Tuning a nanobody against a VbhA antitoxin domain

The target is an antitoxin VbhA domain-containing protein from Suttonella indologenes, possibly just one domain of it. Its site is mostly helical, with a short loop, and mixes greasy side chains with lysines. The binder is a 116-residue nanobody.

Target sequence: MTASPITAKEKRIRLIAVNQVLNVIRGKGYEPSPAMRAAYDRYINGEIEWDMCKELVKKIAAKESQQNKSISGK

Starting nanobody: EVQLQASGGGLVQAGGSLRLSCAASRSLSNFFYVGWYRQAPGKQRELVASISLGGRTYYPDSVKGRFAISRDNAENTVYLQMNSLKPEDTAVYYCNTVDLFGNEFWGQGTQVTVSS

The two are predicted to dock like this:
Amino acid sequence: MTASPITAKEKRIRLIAVNQVLNVIRGKGYEPSPAMRAAYDRYINGEIEWDMCKELVKKIAAKESQQNKSISGK
Amino acid sequence: EVQLQASGGGLVQAGGSLRLSCAASRSLSNFFYVGWYRQAPGKQRELVASISLGGRTYYPDSVKGRFAISRDNAENTVYLQMNSLKPEDTAVYYCNTVDLFGNEFWGQGTQVTVSS
Repeated sequence: MTASPITAKEKRIRLIAVNQVLNVIRGKGYEPSPAMRAAYDRYINGEIEWDMCKELVKKIAAKESQQNKSISGK
Repeated sequence: EVQLQASGGGLVQAGGSLRLSCAASRSLSNFFYVGWYRQAPGKQRELVASISLGGRTYYPDSVKGRFAISRDNAENTVYLQMNSLKPEDTAVYYCNTVDLFGNEFWGQGTQVTVSS
């Protein structure tokens, strides 16, 4: 019998926690990008831990923010 | 710990313009969402503009075409340009953010008063 590095119960706990995060954004009327969803999915599936997930999400967000420049008052 | 400083309010005549600023203590890339809300005395707080990390904007019908939200990543600041102001726009205006991890933050309000 072979078990994954993360149990089904732990995967469900991670799924609930991630959905709470993303549902705040969805409640504001926005959807996280596919890249952001993929990063959170890696955490849910046990491929990475939370600290690494946070670093990936920050890198993705920095890239997405720079791709969509805004008008400034400068 | 995120701090938001809303500024730029004041007294303006109907038909006039005003620009509000919401300066963040962190890079704007730390936020999925930045929104401007307003609340007049005796009324519920209402959203008047928002901008996402990806740059998508939203406006309710009451301000669409008159208000424009924008961001300046270099200054960590989100702006609300308010044009064609009406007395009905008189309120305290608040900025609000949601970070990448679902935490919500509110700035202090700035008063906008539109006289006829």

Numbering runs sequentially along each chain, with no antibody scheme. Every structure and every verdict on binding here is computed, not measured. Each round makes substitutions in the parent sequence, meaning the best nanobody so far, and is compared with it.

1. Would you expect Phe101Tyr with Gly102Phe to help the nanobody engage the target? No, engagement should suffer badly. In the parent's CDR3 loop, Phe101 rests on target Trp50, Lys54, Val57 and Lys58, while Gly102 grazes target Val21 and Val24. The variant has no reliable pose. A ring replacing glycine may crowd the interface, but either change could be responsible.

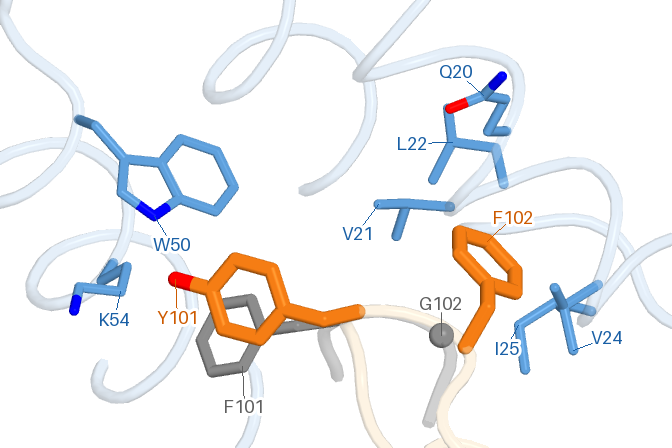
Phe101Tyr and Gly102Phe overlaid on the parent's pose near target Val21, Val24, Trp50 and Lys54, with old side chains gray, new ones orange and target residues blue. Here and below, any dashes link polar atoms that lie close in one sampled model; some don't hold up in repeat predictions, and the text doesn't count them.

2. Tyr33Trp with Leu100Tyr makes a better binder: agree or disagree? Disagree; it is predicted to bind worse. In CDR1, Trp33 keeps tyrosine's contact with target Lys28 but loses target Tyr30. Tyr100 reaches target Tyr30 and Met36 while giving up Lys58. The pose shifts and binder Ser50 also leaves Tyr30, suggesting that the larger rings together disturb the fit.

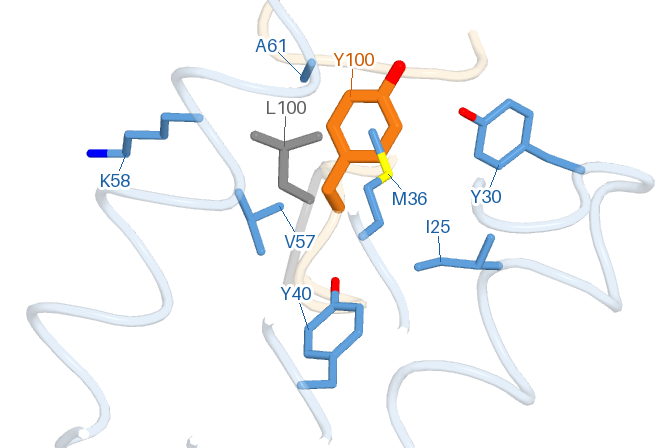
Leu100Tyr among target Tyr30, Met36, Tyr40, Val57 and Ala61.

3. Does Leu100Ser with Gly102Asp make a better or a worse binder? A much worse one, by prediction. Leu100 lies against target Val57, Lys58 and Ala61, and serine offers little to cover them. Aspartate, meanwhile, would bring a charge close to target Val21 and Val24. Both explanations are inferences, since the variant cannot be placed with confidence.

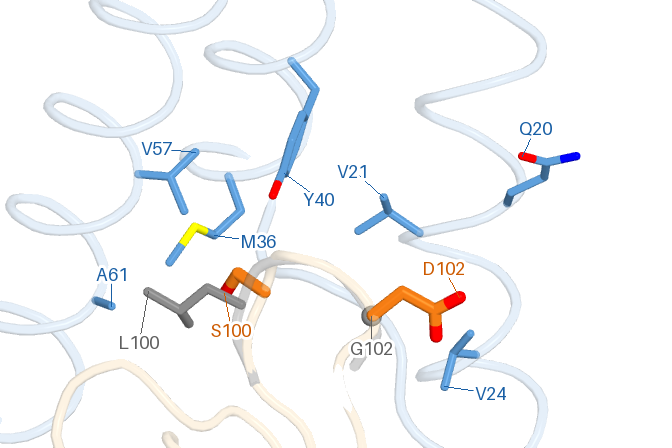
Leu100Ser and Gly102Asp overlaid on the parent's pose near target Val21, Val24, Val57 and Ala61.

4. True or false: Val98Phe with Glu104Asp changes binding very little. False; predicted binding deteriorates sharply. In CDR3, Val98 sits against target Val24, Ile25 and Lys28, and Glu104 forms a salt bridge with that lysine. No dependable pose emerges. Phenylalanine may be too bulky for valine's spot, though this pair cannot separate the two effects.

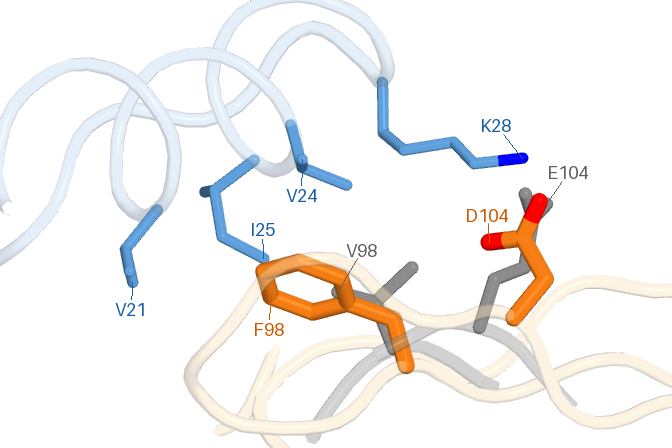
Val98Phe and Glu104Asp overlaid on the parent's pose near target Val24, Ile25 and Lys28.

5. Would Tyr33Val be a gain or a loss? A large predicted loss. The binder's tyrosine leans on target Lys28 and Tyr30, and with valine the complex becomes uncertain. This particular parent seems to depend on the ring's reach.

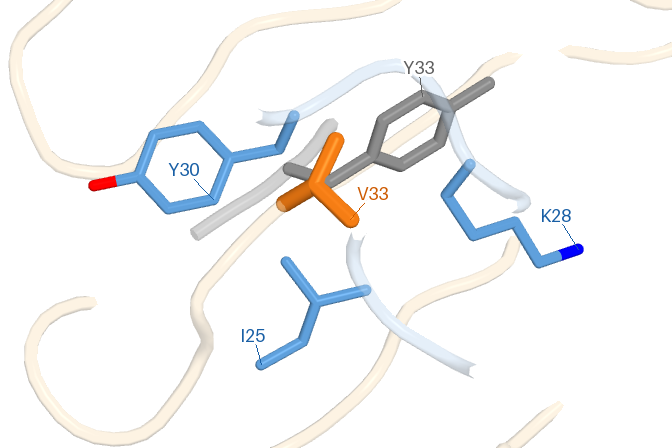
Tyr33Val beside target Ile25, Lys28 and Tyr30.

6. Should Leu100Phe with Phe101Asp help engagement? Yes, it is expected to help. The pose shifts, and Phe100 covers target Lys54, Val57 and Lys58, giving up leucine's contact with Ala61 and its backbone hydrogen bond to Tyr40. Asp101 trades broad aromatic packing for a hydrogen bond to target Trp50 and a salt bridge with Lys54. The pair plausibly divides the work between greasy cover and charge pairing, and both carry forward.

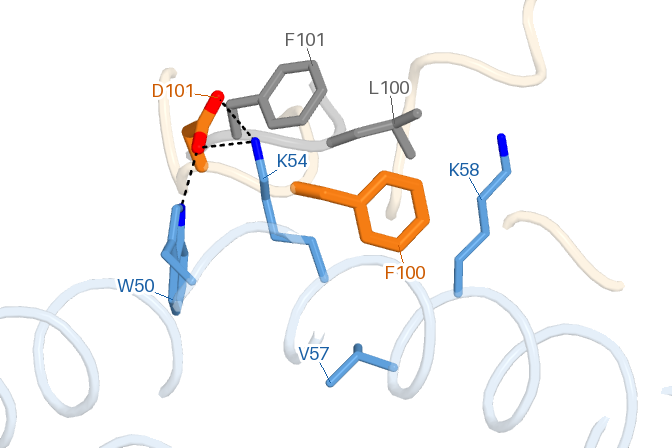
Leu100Phe and Phe101Asp near target Trp50, Lys54, Val57 and Lys58, with the old binder overlaid on the new pose.

7. Phe100Tyr improves on the new parent sequence: agree or disagree? Disagree; modelled binding is far worse. Tyrosine touches the same target residues, Lys54, Val57 and Lys58, so local contacts do not explain the drop. Farther away, binder Arg56 and Tyr58 lose backbone hydrogen bonds to target Tyr30, hinting that the added hydroxyl unsettles the wider fit.

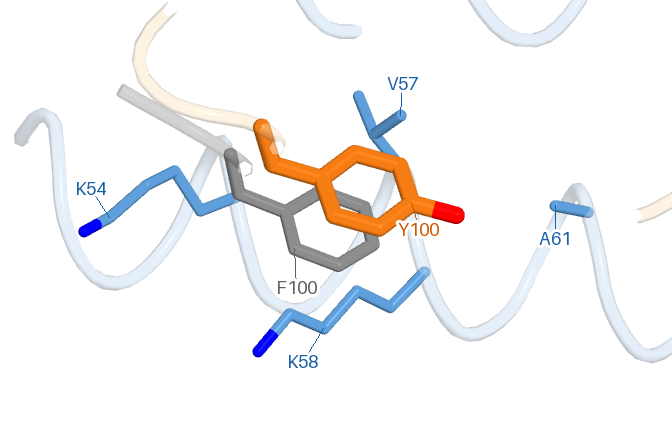
Phe100Tyr beside target Lys54, Val57, Lys58 and Ala61.

8. Do Gly54Tyr, Phe100Asp and Asp101Trp make a better or a worse binder? A far worse one is predicted. Gly54, in CDR2, only brushes target Ala61, Ala62 and Ser65. The other substitutions put a charge where a ring covered target Val57 and remove the salt bridge to target Lys54. Any of them could contribute, and there is no trustworthy pose to inspect.

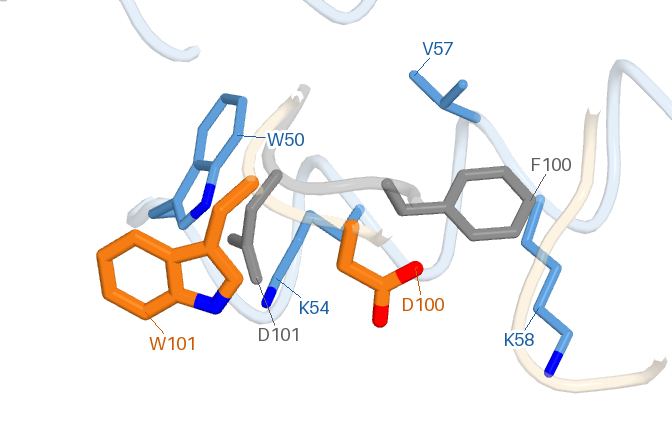
Phe100Asp and Asp101Trp overlaid on the parent's pose near target Trp50, Lys54, Val57 and Lys58.

9. True or false: Tyr33Ala, Gly35Arg and Gly54Ala together matter little. False; computed binding falls steeply. Alanine removes the ring touching target Ile25, Lys28 and Tyr30. Arginine at CDR1 position 35 would put a bulky positive group near target Lys28, and Ala54 adds a methyl near the target's Ala61 helix. With the pose unresolved, blame cannot be assigned.

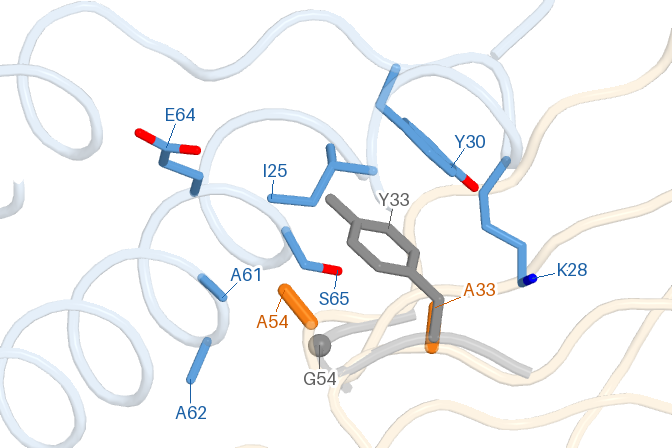
Gly54Ala and Tyr33Ala overlaid on the parent's pose near target Ile25, Lys28, Tyr30, Ala61 and Ser65.

10. Is Glu104Asp alone a gain or a loss? A predicted gain. The shorter acid keeps the salt bridge to target Lys28 but leaves Val24. As the pose shifts, binder Phe32 picks up target Tyr30 and binder Val98 picks up Ile25, while some other contacts lapse. The benefit may come from this reseating, and it makes Val98Phe the likelier culprit in round 4. Asp104 joins the parent sequence.

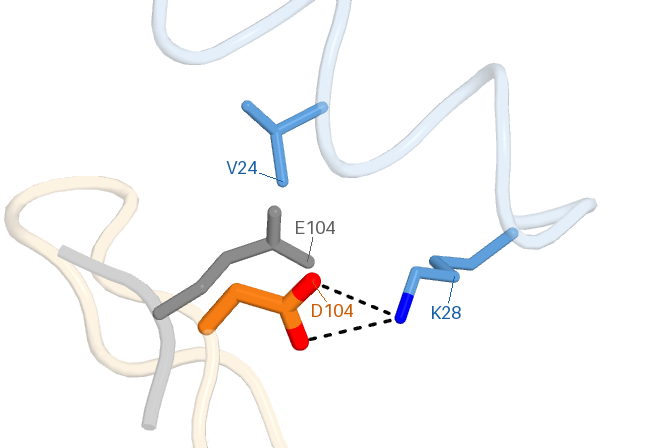
Glu104Asp beside target Val24 and Lys28.

11. Would you expect Phe100Tyr with Asp104Met to help? No, it should hinder engagement severely. The variant, which finds no convincing pose, repeats the hydroxyl that hurt in round 7. It also swaps an acid for neutral methionine, which cannot form the salt bridge to target Lys28.

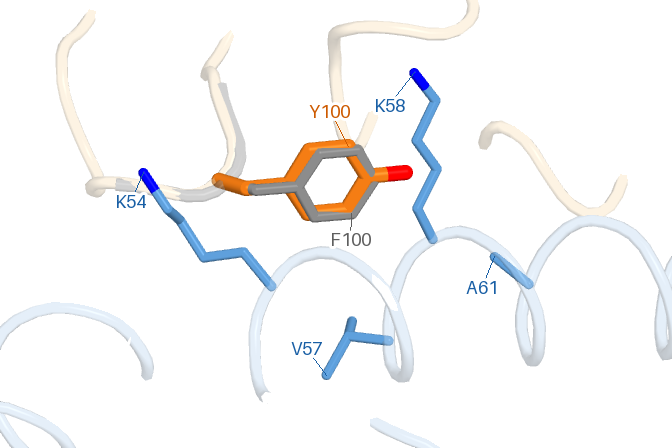
Phe100Tyr near target Lys54, Val57, Lys58 and Ala61.

12. Leu53Phe, Phe100Leu and Asp101Phe give a better binder: agree or disagree? Disagree; it is expected to bind much worse. Reversing round 6 sacrifices the polar links to target Trp50 and Lys54. In CDR2, phenylalanine may also crowd target Ala61 and Ala62, where Leu53 sits. The pose is too uncertain to tell which matters more.

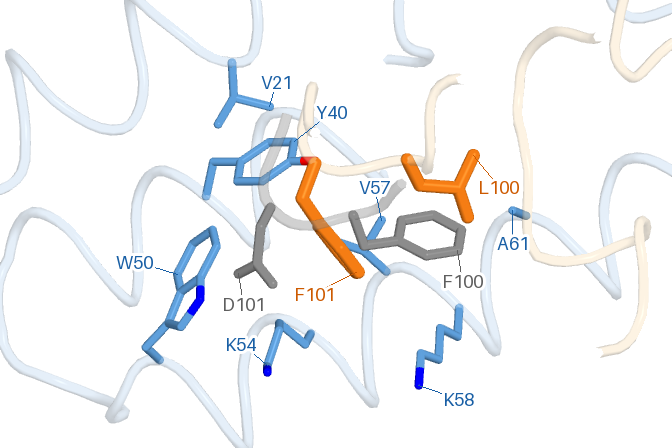
Phe100Leu and Asp101Phe near target Trp50, Lys54, Val57 and Lys58.

13. Do Asn30Asp, Tyr33Val and Asp104Glu make a better or a worse binder? A better one, by prediction. CDR1 position 30 only skims target Lys58 before and after, though a negative charge may suit that neighbor. Val33 keeps target Lys28 and Tyr30 and adds Ile25. Glu104 retains its salt bridge and regains target Val24, while binder Tyr37 recovers a hydrogen bond to Lys28. All three carry forward, with shared credit. Valine alone was costly in round 5, so its value evidently depends on the surrounding sequence.

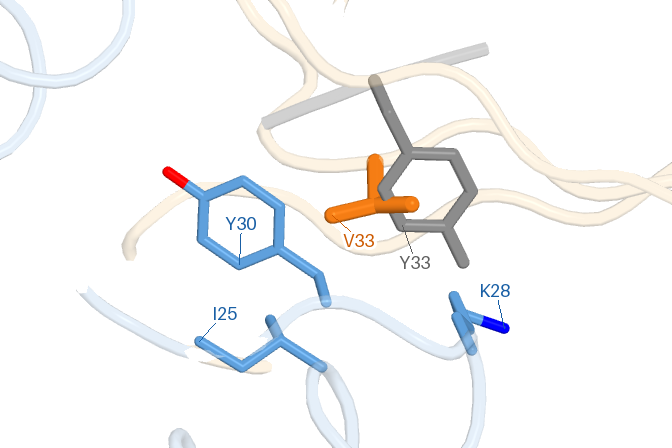
Tyr33Val against target Ile25, Lys28 and Tyr30.

14. True or false: Leu53Phe, Phe100Ile and Asp101Phe leave binding much the same. False; it worsens greatly in the prediction. Leu53 now touches target Lys58 and Ala62, and Phe100 covers Val57 and Lys58. Replacing both while removing Asp101's bonds to target Trp50 and Lys54 leaves no credible pose. As in round 12, greasy replacements seem insufficient.

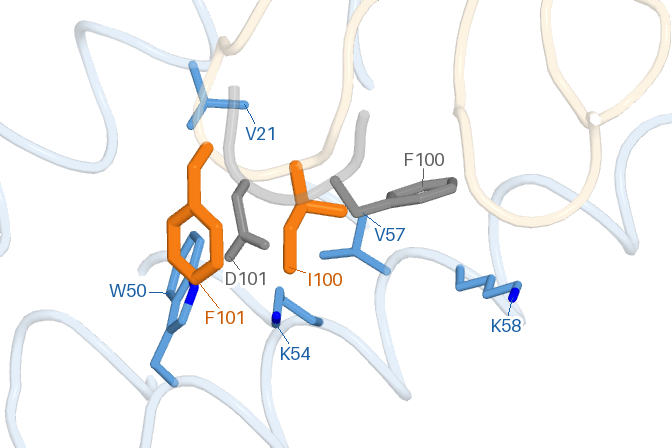
Phe100Ile and Asp101Phe overlaid on the parent's pose near target Trp50, Lys54, Val57 and Lys58.

15. Would Gly54Gln be a gain or a loss? A predicted loss. Glycine makes a backbone-to-backbone hydrogen bond with target Ser65. Glutamine loses it but bonds to target Tyr30, Glu64 and Asn68 and touches Met36 and Ala61. Elsewhere, binder Asp30 gains a salt bridge, while binder Ser29, Leu53 and Arg56 each lose a contact. Making room for a side chain may cost more than it earns.

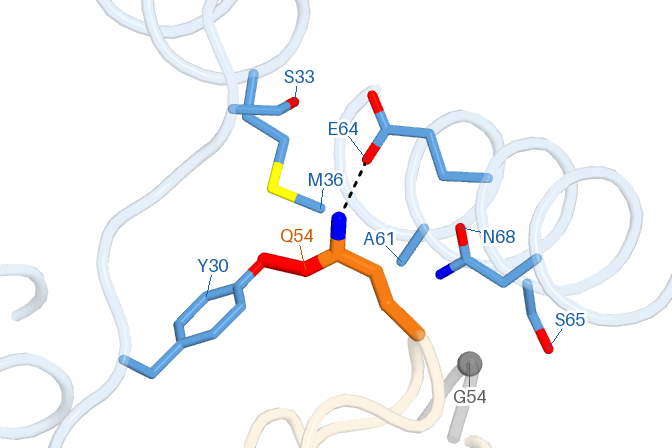
Gly54Gln among target Tyr30, Met36, Ala61, Glu64, Ser65 and Asn68.

16. Should Ser29Ile help engagement? No, predicted engagement is about unchanged. This CDR1 residue bonds to target Lys58 through its backbone either way, which probably explains the tolerance. Binder Asp30 gains a salt bridge to that lysine without clear benefit, so Ser29 stays.

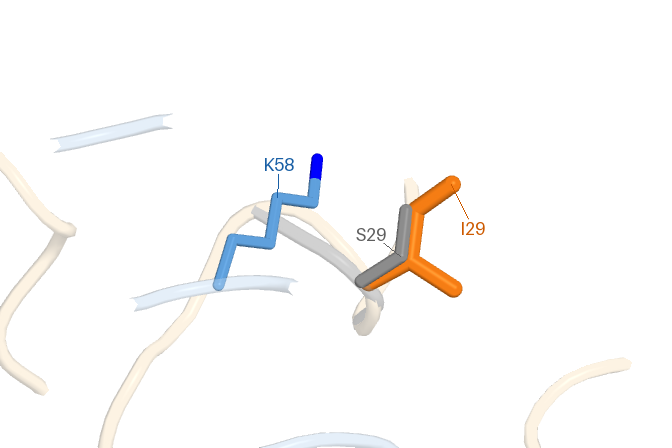
Ser29Ile beside target Lys58.

The best design is the one from round 13. It carries Asn30Asp, Tyr33Val, Leu100Phe and Phe101Asp, has a confidently modelled interface, and is predicted to bind far better than the start.

Final nanobody: EVQLQASGGGLVQAGGSLRLSCAASRSLSDFFVVGWYRQAPGKQRELVASISLGGRTYYPDSVKGRFAISRDNAENTVYLQMNSLKPEDTAVYYCNTVDFDGNEFWGQGTQVTVSS

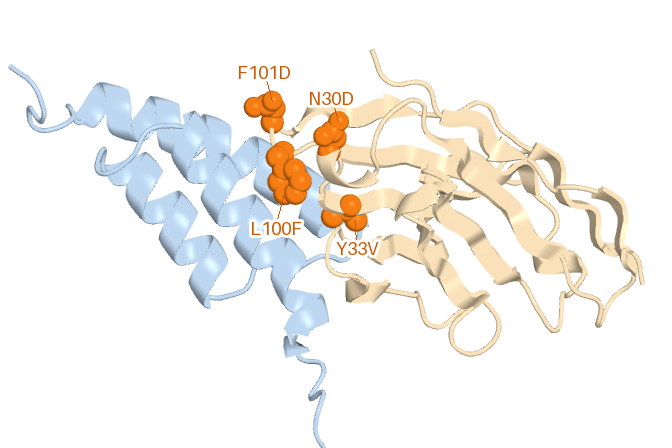
The whole final complex, with the target pale blue, the binder pale orange and side chains that differ from the start as orange spheres.

So what does this target want? The predictions favor surrounding target Lys28 with hydrogen bonds from binder Tyr37, Ser50 and Asn96, plus an acid at 104 whose best length depends on context. Binder Phe32, Val33 and Val98 supply greasy cover around target Val24, Ile25 and Tyr30. On the target's Trp50 to Lys58 stretch, they favor phenylalanine at binder position 100 paired with aspartate at 101. In CDR2, they favor keeping Leu53, a glycine at 54 and Arg56, which pairs with target Glu64.

The clearest things to avoid are tyrosine at 100 and glutamine at 54, each predicted to hurt on its own. Bulk at 53 or 98, side chains at 35 or 102, and loss of the acid at 101 or 104 also look unfavorable, though those were tested only in combination.